# Substitutions in an antibody Fv against an XRE family regulator

The target was a DNA-binding XRE family transcriptional regulator from Bacillota: MVRNLKPQEVFAQRLKELREENQLTQEQLADQISTSKQVISRYEKNQREPGINIVAKIADFFQVSIDYLAGKINHK

The starting binder was an antibody Fv: VH: EVQLVESGAEVKKPGSSVKVSCKASGYTFTDYAMHWVRQAPGQGLEWMGGINLKKDRTYYAQKFQGRVTITADESTSTAYMELSSLRSEDTAVYYCARSLKQAKHAMAVWGQGTTVTVSS VL: QSALTQPASVSGSLGQSVTISCTGTSSDVRNLILVSWYQQHPGKAPNLMIYEKKRASGVSNRFSGSKSGNTASLTISGLQAEDEADYYCSSLLNVPNIVFGGGTKLTVL

Structure prediction before any mutation:
């Protein structure tokens, strides 16, 4: 049974995947986008919905589209 | 013994292309990233791009986008960098450099360098 | 022009310590991340010295790296003649773009 994930769920999964693929700690990523390690941890656990400005910063840092992070497309 | 052996020196005319090879030995070729870095005479190091063999992803510095092609042949453990539309300012030593396994950004093992001279 | 600024040259006497800085130079360079340091002797390929403040295999404990915000530093203590070389820092600008500093020539007096 295929389940449609909400944008926040997709963002959590893809953020963690991108961070780990690039061998970054949550603290290193947090520093790059001017937030805390705890906020990154909550995003990755799907415990906090990111604002559009944070999504844009993350997209820019990883050079992926907002559409990819939100689950509108499946390719980077 | 880990080794990266690059192809020999090249003399090229403006407008042509060059393809440098980098043959790897002594390690599992796909477990590491391979980077390409050039150094013009009397100048500093310049990252051109790289390939993450396990993820099958190729990356290019913006300056070289559209002119550089980085490939690899797993069966021969050889990486390639091709630079097209050559100009005199592309005269440089071209290095391949293998990452650490645990730090793909860090360039731990370097080839001997390939001198490419672009002149008319 | 590099996005990372290093002094063009530094010098130190045998047995002394020197520090080489590496600073982000534009509004597009946030905090330095995944910083590495390379040593290059004339006519030779670069050699990895430091990555993420860790020494590469076989590198003397006289070499150490530190970072504070947008500036990284390489410190070489107990200077020896063979330390005379060019030194380059690198940082991740954004994924996957690696940028090198312009290089610093270390002269041992």
């Amino acid at each position: 049974m295929v389940r449609n994930l909400k944008p926040q769920e997709v963002f959590a999964q893809r953020l963690k995947e991108l961070r780990e693929e690039n061998q970054l700690t949550q603290e290193q990523l947090a520093d790059q986008i001017s937030t805390s390690k705890q906020v990154i941890s909550r995003y990755e656990k799907n415990q906090r919905e990111p604002g559009i400005n944070i999504v844009a910063k993350i997209a820019d840092f990883f050079q992926v589209s907002i559409d990819y992070l939100a689950g509108k497309i499946n390719h980077k | 013994e880990v080794q990266l052996v690059e192809s020999g020196a090249e003399v090229k005319k403006p407008g042509s292309s060059v393809k440098v090879s980098c043959k790897a030995s002594g390690y599992t070729f796909t477990d590491y990233a391979m980077h390409w870095v050039r150094q013009a005479p009397g100048q500093g190091l310049e990252w051109m791009g790289g390939i993450n063999l396990k993820k099958d992803r190729t990356y290019y510095a913006q300056k070289f986008q559209g002119r550089v092609t980085i490939t690899a042949d797993e069966s021969t453990s050889t990486a390639y960098m091709e630079l097209s539309s050559l100009r005199s300012e592309d005269t440089a030593v071209y290095y391949c450099a293998r990452s650490l396994k645990q730090a793909k950004h860090a360039m731990a093992v370097w080839g001997q360098g390939t001198t490419v001279t672009v002149s008319s | 022009q590099s996005a990372l600024t290093q002094p063009a040259s530094v010098s130190g006497s045998l047995g002394q310590s020197v520090t080489i800085s590496c600073t982000g130079t534009s509004s597009d360079v946030r905090n330095l991340i995944l910083v590495s340091w390379y040593q290059q002797h004339p006519g030779k390929a670069p050699n990895l010295m430091i990555y993420e403040k860790k020494r590469a295999s076989g590198v003397s404990n006289r070499f150490s790296g530190s970072k504070s915000g947008n500036t990284a530093s390489l410190t070489i203590s107990g200077l020896q003649a063979e330390d005379e070389a060019d030194y380059y820092c690198s940082s991740l600008l954004n994924v996957p773009n690696i940028v090198f500093g312009g290089g610093t020539k270390l002269t041992v007096l």

The site centred on two helical stretches of the target, around E20–N22 and Q28–Q32, the Q23–T25 loop between them, and a neighbouring patch at F61, F62 and Q63. Binder residues carry a VH or VL prefix, and numbering is sequential along each chain. All structures and effects on binding were computed, and none was measured at the bench.

## Step 1: VH K55→Y

VH K55, in CDR-H2, only grazed target E21. With VH K55→Y, the predicted affinity stayed about where it was. The tyrosine lay against E21, but that contact apparently added little, and the starting design remained the running best.

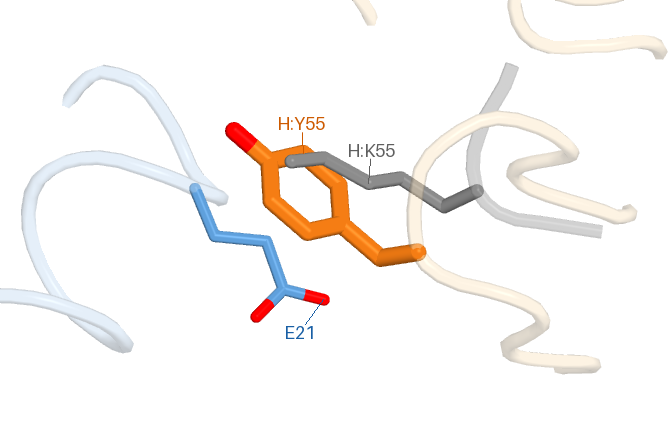
VH K55→Y beside target E21, with the old side chain in gray, the new one in orange and the target's residues in blue. In every panel, a dashed line is a polar contact in that particular model; some don't hold up in repeat predictions, and the text doesn't count them.

## Step 2: VH K55→Y / VH K104→I / VL I33→N

VH K55 brushed target E21, VH K104 in CDR-H3 rested on Q23 and hydrogen-bonded to it through the backbone, and VL I33 in CDR-L1 covered Q28, Q32 and F61. Introducing the three substitutions raised the predicted affinity greatly, and this became the running best.

VH Y55 lay across E20 and E21 and bonded to the E20 backbone, VH I104 sat on N22, and VL N33 kept only Q32. Target Q23 gained hydrogen bonds from VH D31, VH N52 and VH K101. The loops seem to have settled better around Q23, though no single substitution can take the credit.

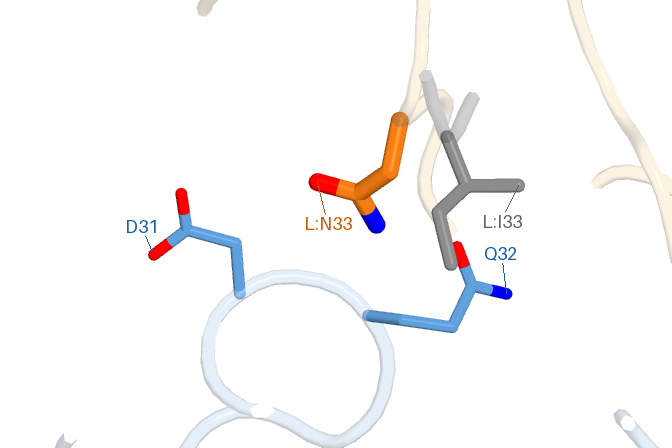
VL I33→N near target D31 and Q32, with the old binder superimposed on the new pose.

## Step 3: VL L34→E

VL L34, in CDR-L1, leaned on target Q28 and F61. Carrying VL L34→E, the binder formed a weaker predicted interaction than the running best. The glutamate touched L24 instead, and the VH hydrogen bonds to Q23 were reshuffled. A carboxylate was probably costly to place beside hydrophobic L24 and F61.

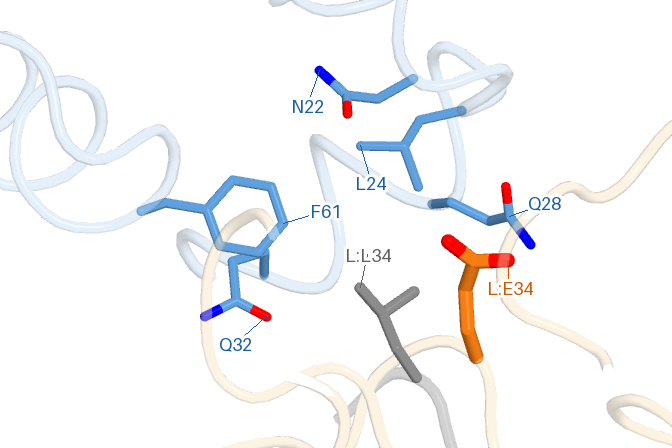
VL L34→E among target N22, L24, Q28, Q32 and F61.

## Step 4: VH Q102→Y / VH I104→Y / VL V95→T

The VH Q102 backbone bonded to target Q28, and VH I104 rested on N22. VL V95, in CDR-L3, nestled among N22, F61 and F62, pairing backbones with F61. As a variant of the running best, this was predicted to be a far weaker binder.

VH Y102 and VL T95 preserved the old contacts, but VH Y104 only skimmed N22 and Q23. Looser packing, or a hydroxyl against the phenylalanines, may have outweighed new hydrogen bonds to Q63 and E21.

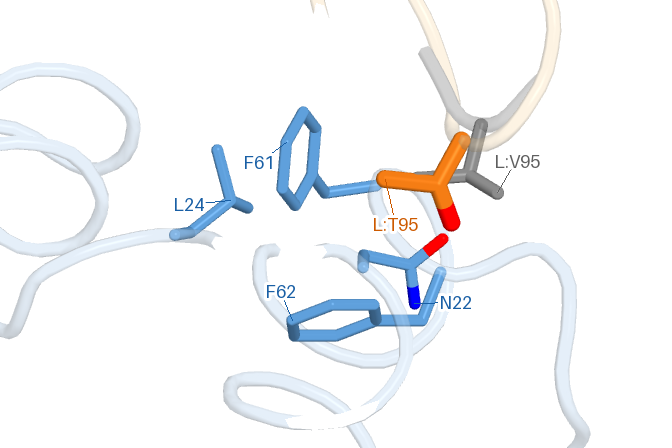
VL V95→T with target N22, L24, F61 and F62.

## Step 5: VH K101→Y / VH Q102→E / VL V95→L

VH K101 and VH Q102 bonded through their backbones to target Q23 and Q28, respectively, while VL V95 sat against N22 and the phenylalanines. With these substitutions, the predicted affinity fell steeply. The complex could not be modelled reliably, so contacts offer no explanation.

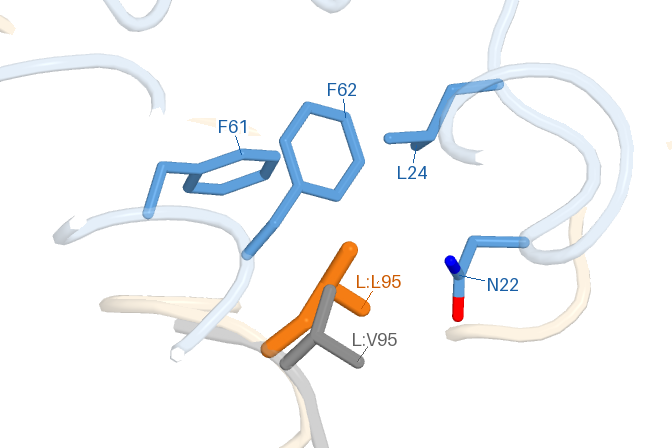
VL V95→L with target N22, L24, F61 and F62.

## Step 6: VH K101→H

VH K101, in CDR-H3, held target Q23 through its main chain. Introducing histidine kept the predicted affinity roughly unchanged, and the running best retained lysine. The hydrogen bond survived, presumably because either residue could present the same backbone.

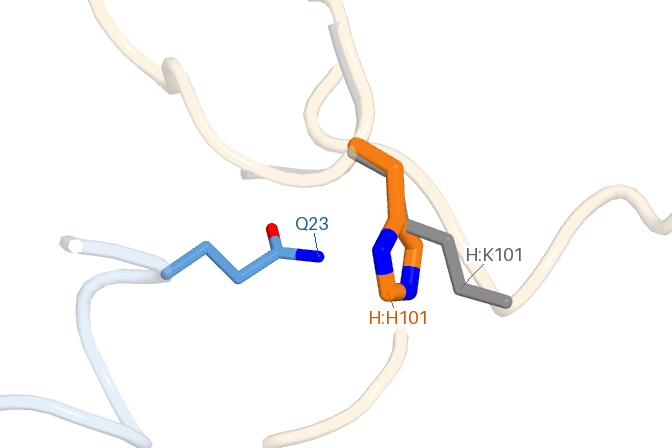
VH K101→H beside target Q23.

## Step 7: VH Y55→R

VH Y55 covered target E20 and E21 and bonded to the E20 backbone. Carrying arginine there, the binder formed a much weaker predicted interaction than the running best. No dependable pose emerged, leaving the cause uncertain. Lysine had matched tyrosine in the starting design, so the ring may have come to matter only after step 2.

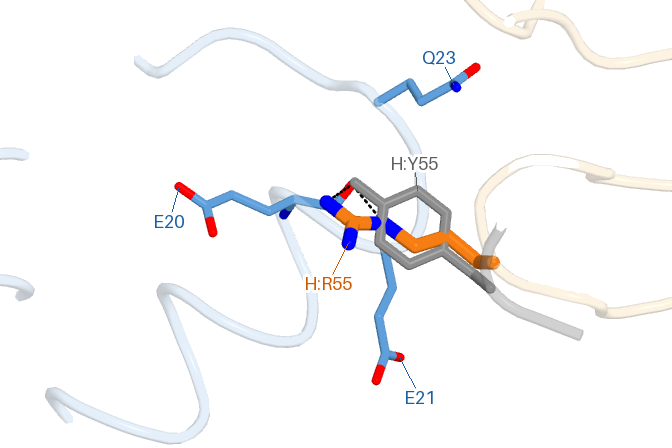
VH Y55→R with target E20, E21 and Q23.

## Step 8: VH K101→E / VH Q102→D / VH A106→G

VH K101 and VH Q102 made their backbone bonds to target Q23 and Q28, whereas VH A106 had no lasting contact. As a variant of the running best, this was a weaker binder in the prediction.

Both acidic residues merely grazed Q23, and the glycine stayed clear of the target. Q23 traded its bonds with VH D31 and VH N52 for bonds with VH A103 and VH I104. Added charge or flexibility may have shifted CDR-H3.

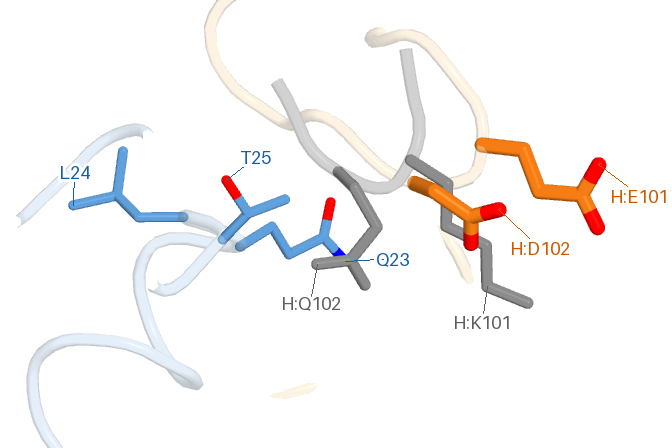
VH Q102→D and VH K101→E near target Q23, L24 and T25.

## Step 9: VH D31→S / VH A103→Y / VH I104→Y

The backbones of VH D31, in CDR-H1, and VH A103 both bonded to target Q23, and VH I104 lay on N22. With the three substitutions, the predicted affinity fell.

VH S31 lost contact, VH Y104 spread over N22 and Q23, and VH Y103 packed against and bonded to Q28. That glutamine lost its bonds to VH Q102 and VL E52, suggesting that the added bulk displaced existing partners.

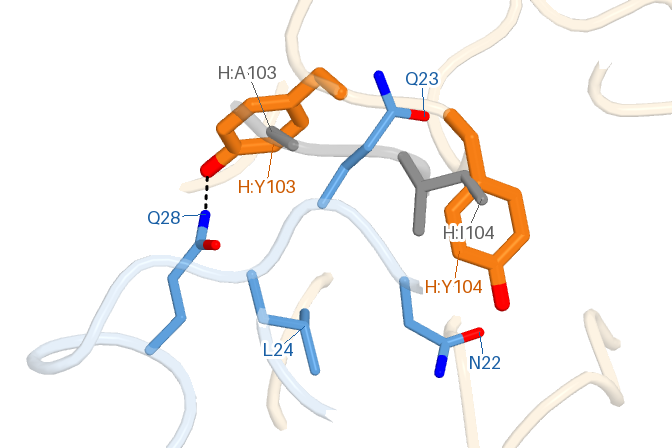
VH I104→Y and VH A103→Y with target N22, Q23, L24 and Q28.

## Step 10: VH N52→V

VH N52, in CDR-H2, hydrogen-bonded to target Q23. Introducing valine raised the predicted affinity, and the substitution was carried forward.

The valine hardly touched Q23, which now bonded to the backbone of VH A33 instead of VH K101. Removing a polar partner may have freed the glutamine to find a better-placed one.

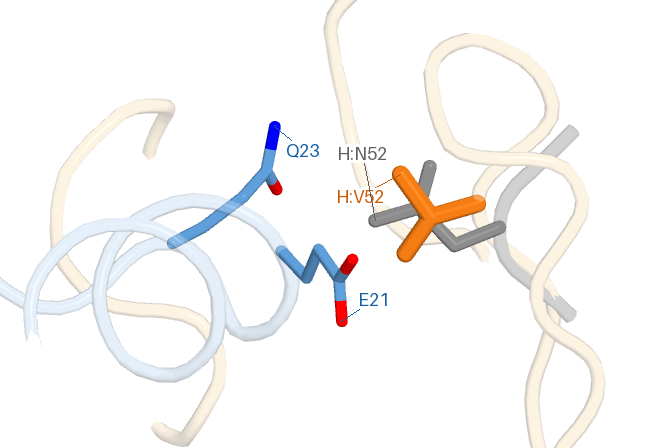
VH N52→V near target E21 and Q23.

## Step 11: VH Q102→Y

VH Q102 now rested on target T25 as well as bonding to Q28. Carrying tyrosine there, the binder formed a weaker predicted interaction than the running best. The Q28 bond persisted, but the T25 packing and the backbone pairing of VH A103 with Q23 disappeared. The ring probably nudged CDR-H3 off the target loop.

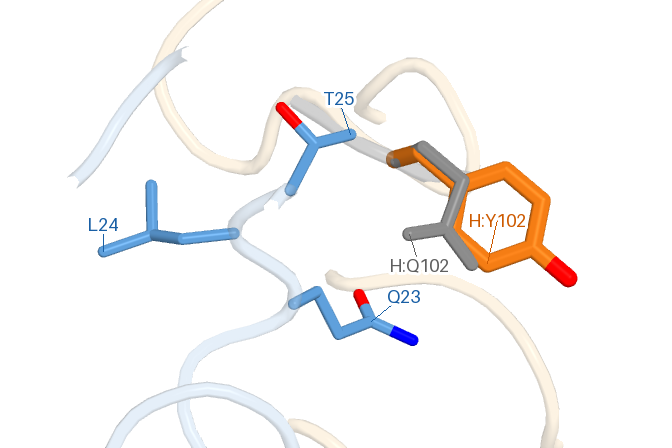
VH Q102→Y beside target Q23, L24 and T25.

## Step 12: VL P96→N

VL P96, in CDR-L3, had no persistent contact with the target. As a variant of the running best, VL P96→N was predicted to be a far stronger binder, and it took over that role.

The asparagine only brushed target Q63, while neighbouring VL V95 gained packing there and VH Y55 lost its bond to E20. These small changes hardly explain so large an effect. Releasing proline's backbone constraint may have let the loop seat better.

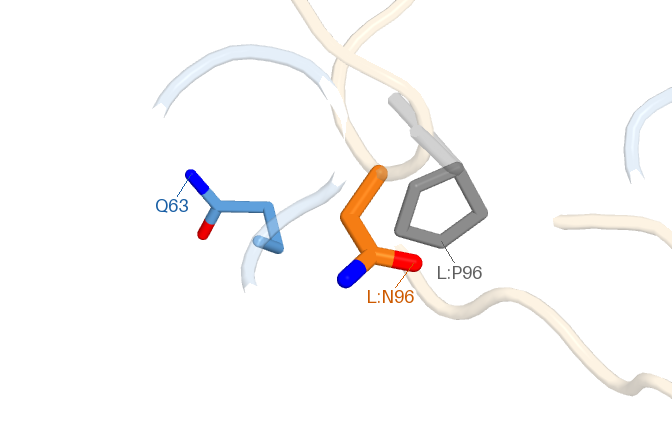
VL P96→N beside target Q63.

## Step 13: VH Y59→H / VH K101→T / VL L34→H

VH Y59, in CDR-H2, packed against and bonded to target N22, VH K101 skimmed Q23, and VL L34 leaned on Q28. With these substitutions, the predicted affinity dropped.

VH H59 kept the bond but lost the packing, VH T101 stayed marginal, and VL H34 added bonds to Q28 and Q32. VH I104 came off L24 and VL V95 off N22, so the new polar contacts apparently did not repay the lost packing.

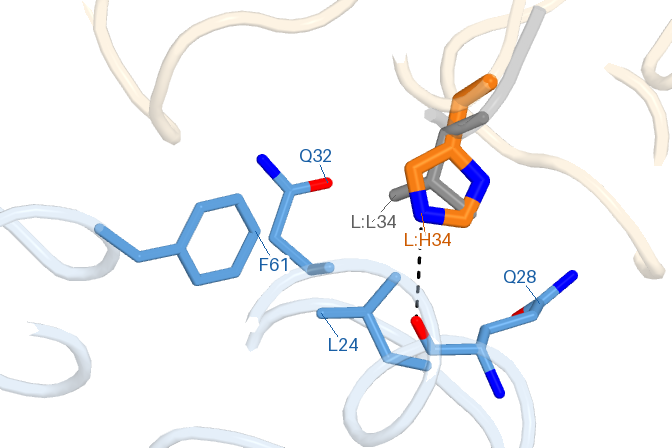
VL L34→H among target L24, Q28, Q32 and F61.

## Step 14: VH A103→N / VH I104→S / VH H105→D

VH A103 paired backbones with target Q23, VH I104 covered N22 and L24, and VH H105 lightly touched L24 and Q28. Introducing the three substitutions lowered the predicted affinity sharply.

VH N103 lost the pairing, and VH D105 made no stable contact. VH S104 bonded to the N22 backbone and touched Q23 but left L24. The more polar loop tip probably suited that leucine poorly, though the individual effects cannot be separated.

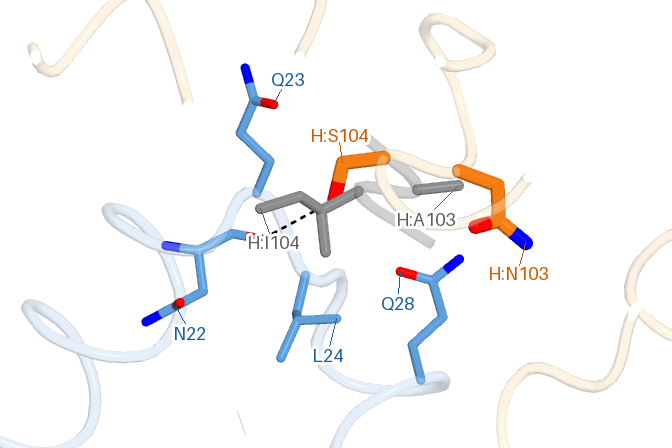
VH I104→S and VH A103→N with target N22, Q23, L24 and Q28.

## Step 15: VH R57→E / VH S99→Q / VH K101→T

VH R57, in CDR-H2, lay against target E21 in a salt bridge, close to the like charge of K76. VH S99 and VH K101 scarcely reached Q23. Carrying these substitutions, the binder formed a far weaker predicted interaction than the running best. Its placement was too uncertain to read contacts, although the charge reversal near E21 is a plausible cause.

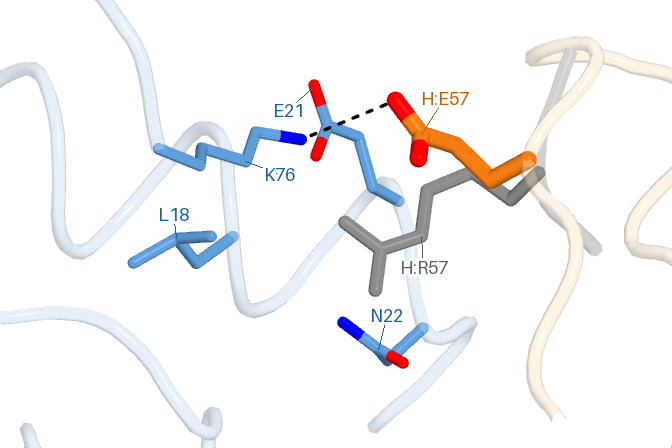
VH R57→E with target L18, E21, N22 and K76.

## Step 16: VH R57→D

Here VH R57, the salt-bridge partner of target E21, was changed alone. As a variant of the running best, VH R57→D was predicted to be a far weaker binder. The aspartate sat near E21, likely turning attraction into repulsion. Pairing with E21 seems to have mattered more than relieving any repulsion from K76.

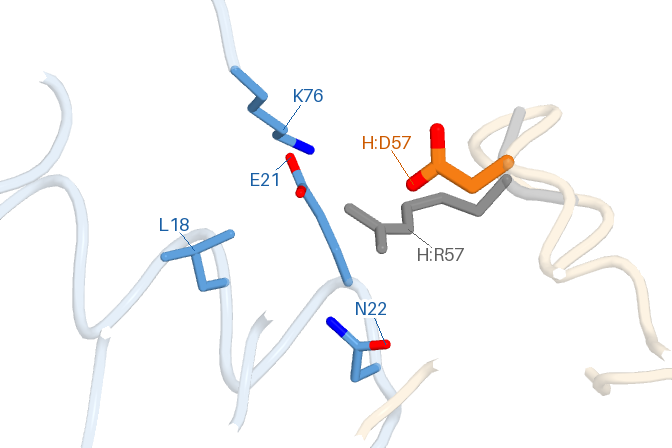
VH R57→D with target L18, E21, N22 and K76.

## VH N52→V / VH K55→Y / VH K104→I / VL I33→N / VL P96→N

The overall best design combined steps 2, 10 and 12. It was predicted to bind far better than the start, with a confidently modelled interface.

Its sequence was: VH: EVQLVESGAEVKKPGSSVKVSCKASGYTFTDYAMHWVRQAPGQGLEWMGGIVLKYDRTYYAQKFQGRVTITADESTSTAYMELSSLRSEDTAVYYCARSLKQAIHAMAVWGQGTTVTVSS VL: QSALTQPASVSGSLGQSVTISCTGTSSDVRNLNLVSWYQQHPGKAPNLMIYEKKRASGVSNRFSGSKSGNTASLTISGLQAEDEADYYCSSLLNVNNIVFGGGTKLTVL

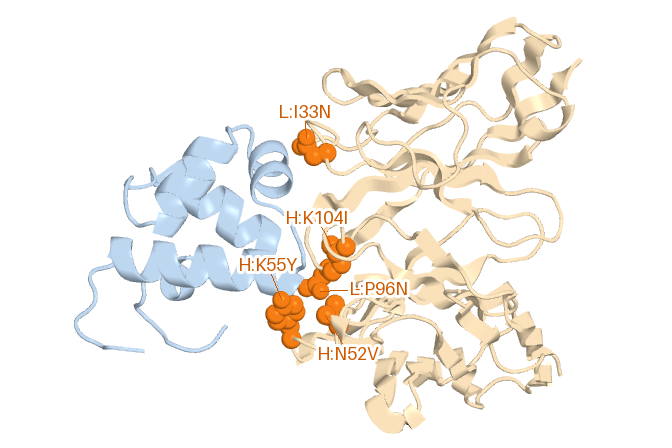
The whole final complex, with the target in pale blue, the binder in pale orange and the side chains that differ from the start as orange spheres.

## What this target wants from a binder

The predictions favored backbone hydrogen bonds to target Q23 from VH D31, VH A33 and VH A103, with valine preferred over asparagine at nearby VH 52. The acidic E20–E21 edge suited tyrosine at VH 55 and arginine at VH 57. VH Y59 and hydrophobic VH I104 covered N22, the latter also reaching L24, while VH Q102, VL L34 and VL E52 held Q28 and VL N33 met Q32. Around F61 and F62, the favored side chains were aliphatic VL L92 and VL V95, followed by asparagine rather than proline at VL 96.

The predictions disfavored acidic residues at VH 57 and VL 34, arginine at VH 55 and tyrosine at VH 102. On the weaker evidence of combined substitutions, they also argued against bulky aromatic or small polar residues at VH 103 and VH 104, and against gaining hydrogen bonds at the expense of packing.